Interviewer: A phenylalanine on a loop, set among charged helices, marks this site on a DksA/TraR C4-type zinc finger protein from Candidatus Woykebacteria. The binder is a nanobody, numbered sequentially along its chain.

The target: MEELKKQLLEEEQDLEKQLAIYKSEDSLLATDQNIANTFEDDVTDAEVHDRIVAIRSELKRRRAEVREALAKIDKGTYGVCDSCGKKIGKDRLAAFPSAEFCFECEQKRK

The starting nanobody: EVQLVESGGGVVQPGGSLRLSCVASRILIIVNEFAWYRQTPGNQRDWLATIYIGGRATYADSVKGRFTVSRDNAKNTVYLQMNSLRPEDTALYYCRDPRYSYWGQGTLVTVSS

Designer: The structures and binding effects here are all predictions, not experimental findings.

Interviewer: Does R56E, in CDR2, make a better or a worse binder?

Designer: A far worse one, by prediction. Binder R56 forms salt bridges with target E10 and D14 and hydrogen-bonds to target Q7. Glutamate yields no reliable pose, probably because those acids repel it. The start remains the working design.

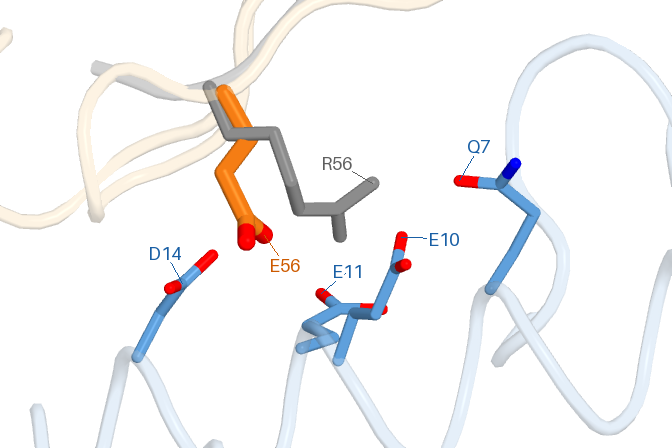
R56E laid onto the earlier pose, with the old side chain gray, the new one orange, and target Q7, E10, E11 and D14 blue. In every panel, a dashed line is a polar contact in that particular model; only those that persist from model to model count as bonds in the text.

Interviewer: Would N32S+R56N+S101F be a stronger or a weaker candidate?

Designer: Weaker, the predictions suggest. Binder N56 only grazes target E10 and D14, while F101 in CDR3 adds contact with target F103 and E106. Binder position 32 has no stable contact either way. I suspect the lost salt bridges, though the replacements aren't separated.

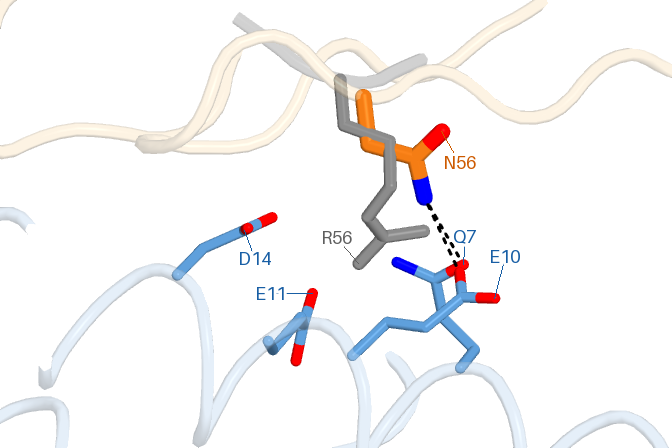
R56N beside target Q7, E10, E11 and D14.

Interviewer: What does L28D, in CDR1, do to binding?

Designer: Predicted binding becomes stronger, and this becomes the working design. Neither side chain steadily touches the target, and binder I30 loses contact with target I55, so the contacts don't explain the gain.

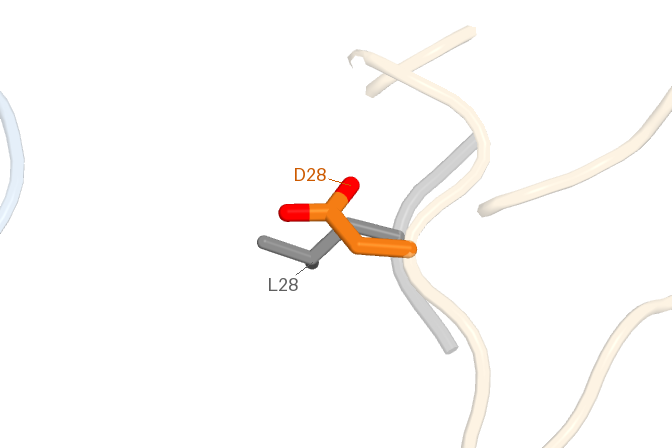
L28D, with no target residue near enough to draw.

Interviewer: Is the binder better or worse with R56K?

Designer: Far worse in the model, with no dependable pose. Lysine keeps the charge, so the target's Q7, E10 and D14 may need arginine's reach and its broad, hydrogen-bonding guanidinium group.

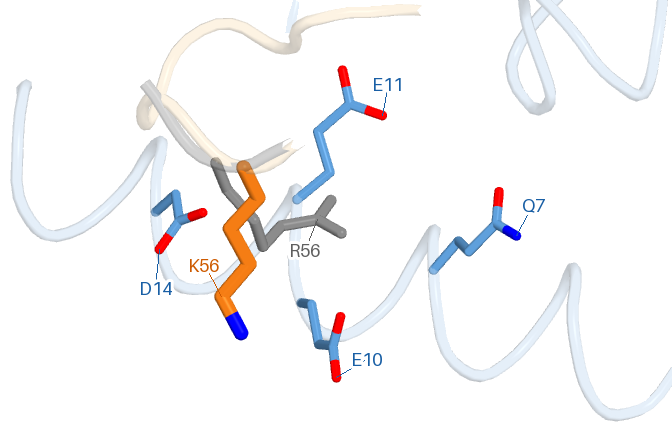
R56K near target Q7, E10, E11 and D14.

Interviewer: Is V31T+I53V+T58S a stronger or a weaker candidate?

Designer: Much weaker, as computed. Binder V31 and I53 both rest against target L59, and neither the more polar threonine nor the shorter valine keeps that contact. Binder position 58 only brushes target Q7 either way. Looser hydrophobic packing is plausible, but no single replacement can be blamed.

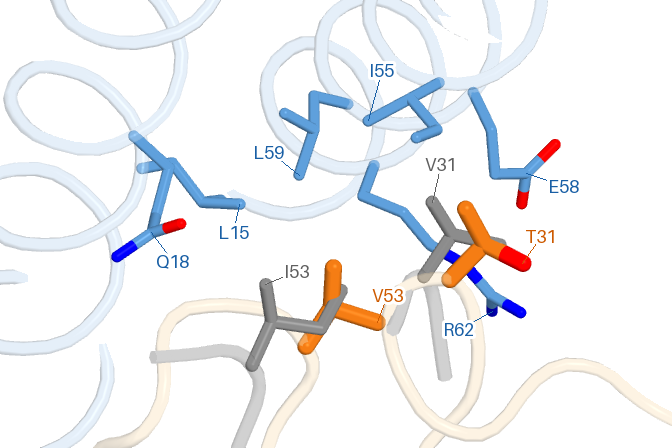
I53V and V31T among target L15, I55, E58, L59 and R62.

Interviewer: What consequence does R56N have alone?

Designer: Predicted binding becomes much weaker. Short, neutral asparagine scarcely reaches target Q7, E10 and D14, losing the hydrogen bonds and salt bridges. That supports my suspicion about the earlier step containing it.

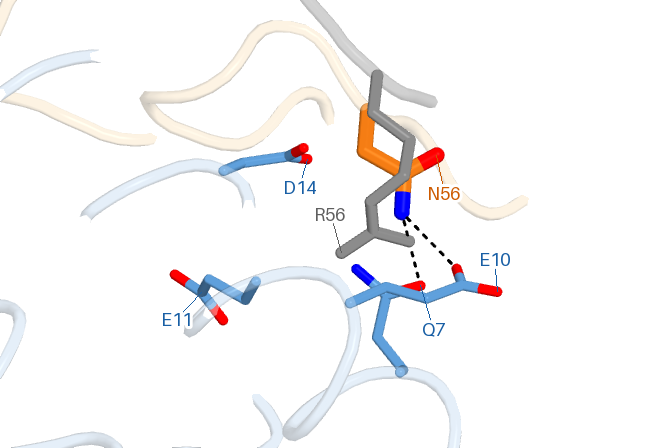
R56N facing target Q7, E10, E11 and D14.

Interviewer: Does V31E+P98Y give a better or a worse binder?

Designer: A far worse one is predicted, and the pose shifts. Binder position 31 loses target I55, E58 and L59. In CDR3, P98 touches target F96 and hydrogen-bonds through its backbone to target R92, whereas tyrosine meets target I55 and R62. An acid near target E58, the bulkier ring, or both may displace the nanobody.

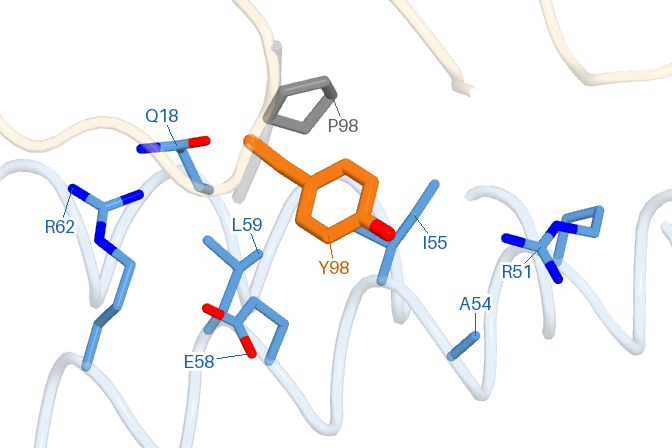
P98Y, with the old binder laid onto the new pose, near target I55, E58, L59 and R62.

Interviewer: Would Y100A be stronger or weaker?

Designer: Neither; its predicted binding is comparable, and the working design keeps tyrosine. Alanine gives up the ring's contact with target K110, which apparently contributes little.

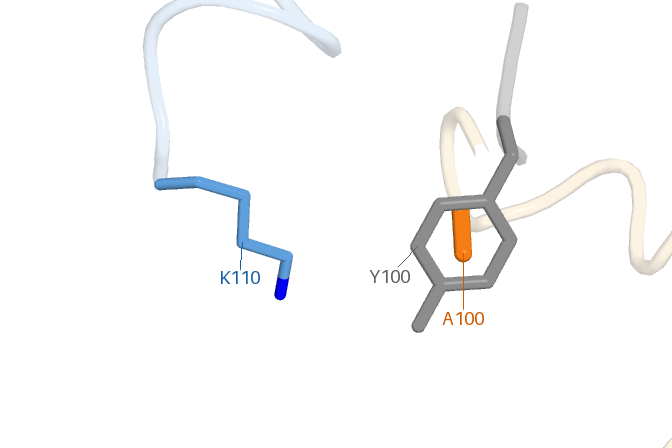
Y100A beside target K110.

Interviewer: What happens with R56N+Y100M?

Designer: Modelled binding becomes much weaker, and no trustworthy pose emerges. R56N alone is already very costly, so losing the salt bridges to target E10 and D14 could account for this.

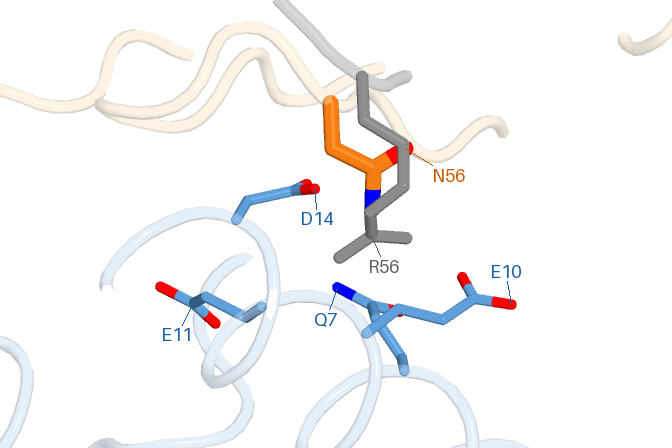
R56N with target Q7, E10, E11 and D14.

Interviewer: Is V31L+Y100F better or worse?

Designer: Worse, by prediction. Binder F100 still meets target K110, but L31 touches target A54 and I55, leaving E58 and L59. Binder R56 also loses its salt bridge to target D14. Leucine may be too large to sit where valine does.

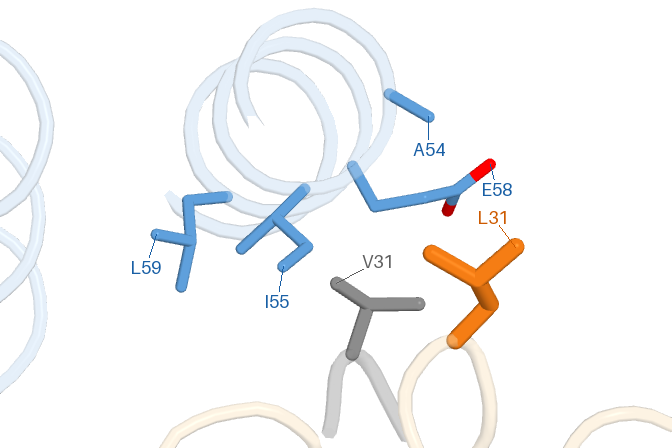
V31L against target A54, I55, E58 and L59.

Interviewer: Would T50L, in CDR2, be a stronger or a weaker candidate?

Designer: Much weaker, the model suggests. The threonine hydrogen-bonds to the backbone of target A95. Leucine touches that residue but has no hydroxyl, and binder W47 loses target A94. A small polar side chain seems to suit this loop.

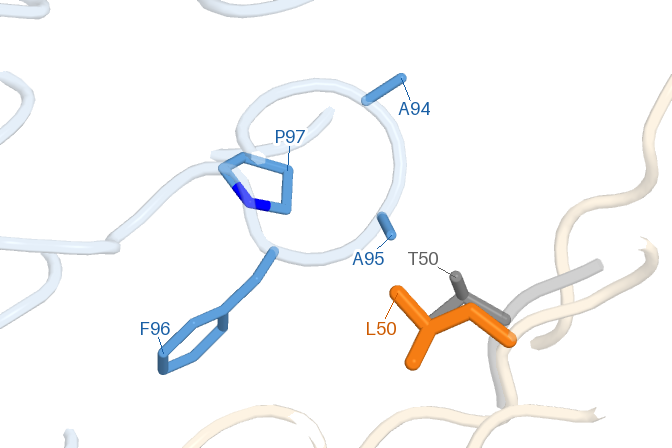
T50L beside target A94, A95, F96 and P97.

Interviewer: How does Y52L+R99V+Y100D affect binding?

Designer: It is expected to weaken. Binder Y52 lies against target E11 and P97, while leucine only skims E11. Binder V99 contacts target E106 and K110 in place of arginine's salt bridge to target E65, and binder D100 hardly touches anything. Any of these losses could contribute.

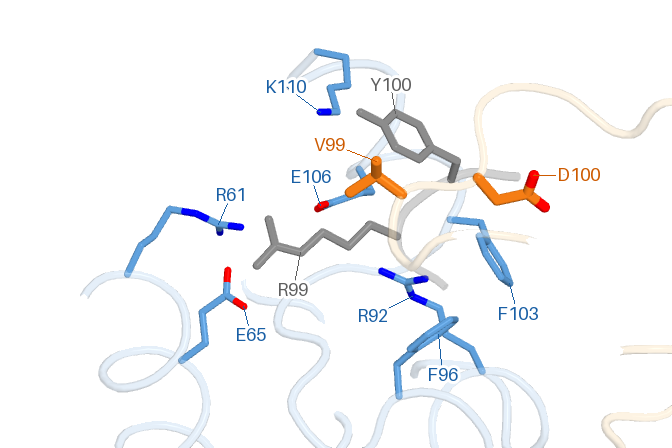
R99V and Y100D near target E65, F96, E106 and K110.

Interviewer: Does R99E make a better or a worse binder?

Designer: Far worse, as predicted, with no settled pose. Binder R99 sits near target R61 and R62, so an acid might look attractive. But the arginine pairs with target E65 and lies against target F96, and reversing its charge probably turns that pairing into repulsion.

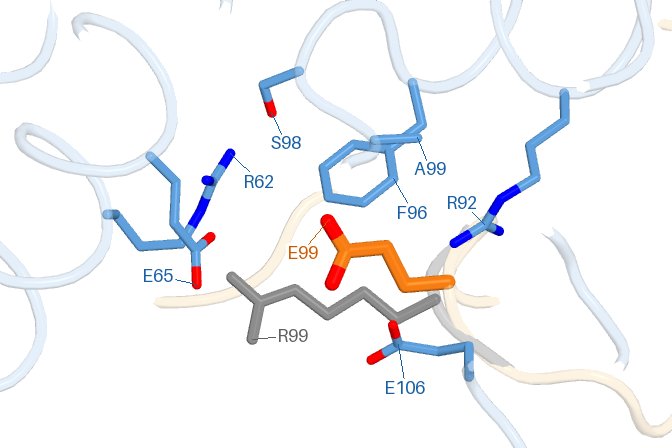
R99E laid onto the earlier pose, near target R62, E65 and F96.

Interviewer: Would V31T+R96Y+Y100Q be stronger or weaker?

Designer: Stronger in the predictions, and all three enter the working design. Binder Y96 keeps contact with target F103 while removing a positive charge near target R92, which may relieve repulsion. Binder Q100 just grazes target K110, and binder R99 gains a salt bridge to target E58. This time binder T31 retains target I55, E58 and L59, so threonine can fit there. The credit belongs to the combination.

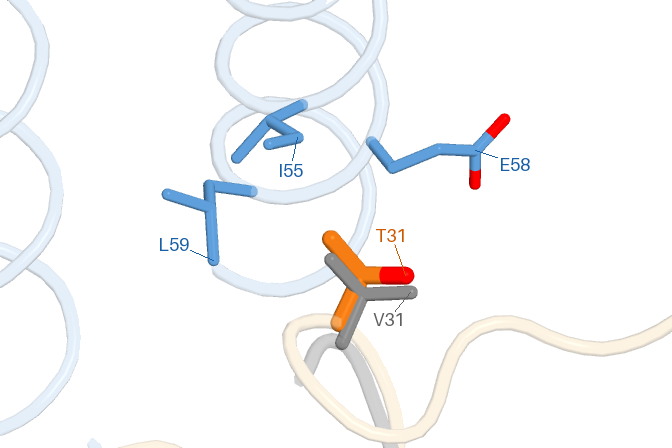
V31T against target I55, E58 and L59.

Interviewer: What consequence does E33P+Y52F have?

Designer: Computed binding becomes stronger, and both are carried forward. Binder P33 stays against target F96 but gives up the salt bridge to target R62. Binder F52 keeps target E11 and P97, and binder W47 regains target A94. Proline may stiffen CDR1, or less polar side chains may suit the target's hydrophobic loop; this step can't distinguish them.

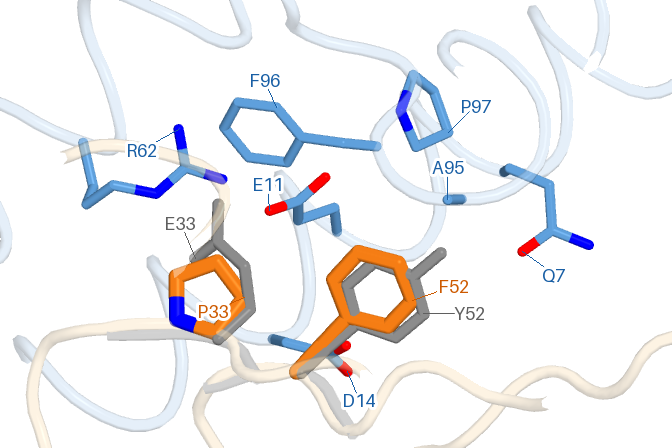
Y52F and E33P near target E11, R62, F96 and P97.

Interviewer: Is the binder better or worse with I30N+R99Y?

Designer: Worse, according to the model. Binder I30 now rests on target Y22, a contact asparagine loses. Binder Y99 hydrogen-bonds to target E65 but cannot form arginine's salt bridges to target E58 and E65. Either loss might matter.

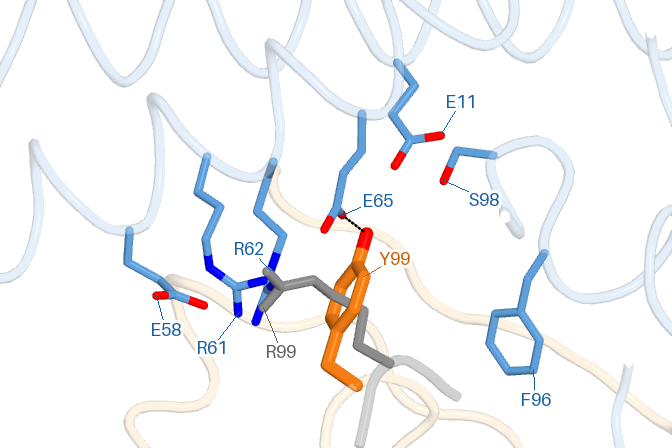
R99Y among target E58, R61, R62, E65 and F96.

Interviewer: Would R56S be a stronger or a weaker candidate?

Designer: Weaker, by prediction, so arginine stays. Serine merely brushes target Q7 and D14, and seems to lack both the length and the charge this acidic patch calls for.

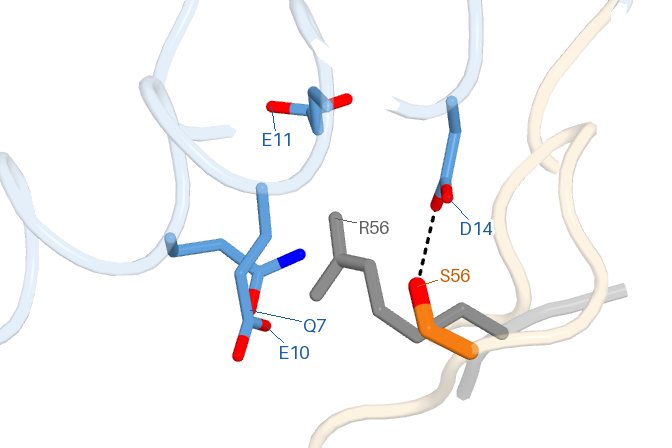
R56S beside target Q7, E10, E11 and D14.

Interviewer: Which design comes out best overall?

Designer: The one carrying L28D+V31T+E33P+Y52F+R96Y+Y100Q, predicted to bind far better than the start. In its confidently modelled interface, binder D28 forms a salt bridge with target R51, a contact not seen when that replacement first appears.

Its sequence: EVQLVESGGGVVQPGGSLRLSCVASRIDIITNPFAWYRQTPGNQRDWLATIFIGGRATYADSVKGRFTVSRDNAKNTVYLQMNSLRPEDTALYYCYDPRQSYWGQGTLVTVSS

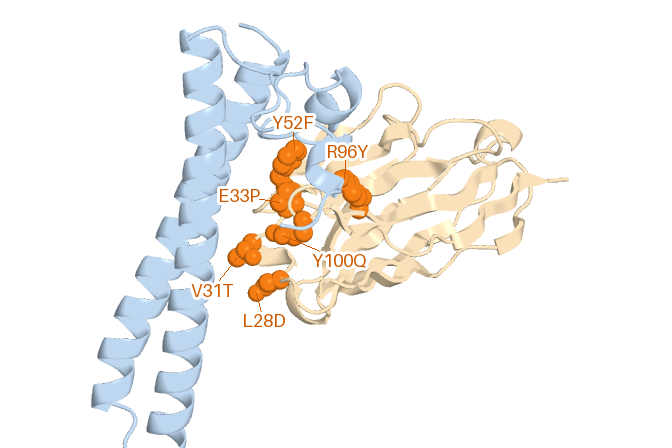
The final complex, with the target pale blue, the binder pale orange and side chains that differ from the start as orange spheres.

Interviewer: So what does this target want from a binder?

Designer: The predictions most clearly favor arginine at binder position 56, facing target Q7, E10 and D14; arginine at 99, pairing with target E58 and E65; and threonine at 50, bonding to the backbone of target A95. They also favor aspartate over leucine at 28.

Evidence from combined replacements points to valine or threonine at binder 31 and isoleucine at 53 around target L59, proline at 33 and phenylalanine at 52 against target F96 and P97, and a neutral aromatic at 96 against target F103. Binder position 100 looks tolerant.

The predictions argue against acids at binder 56 or 99, lysine or short polar residues at 56, and leucine at 50. Less certainly, they also discourage larger side chains at 31 and 98.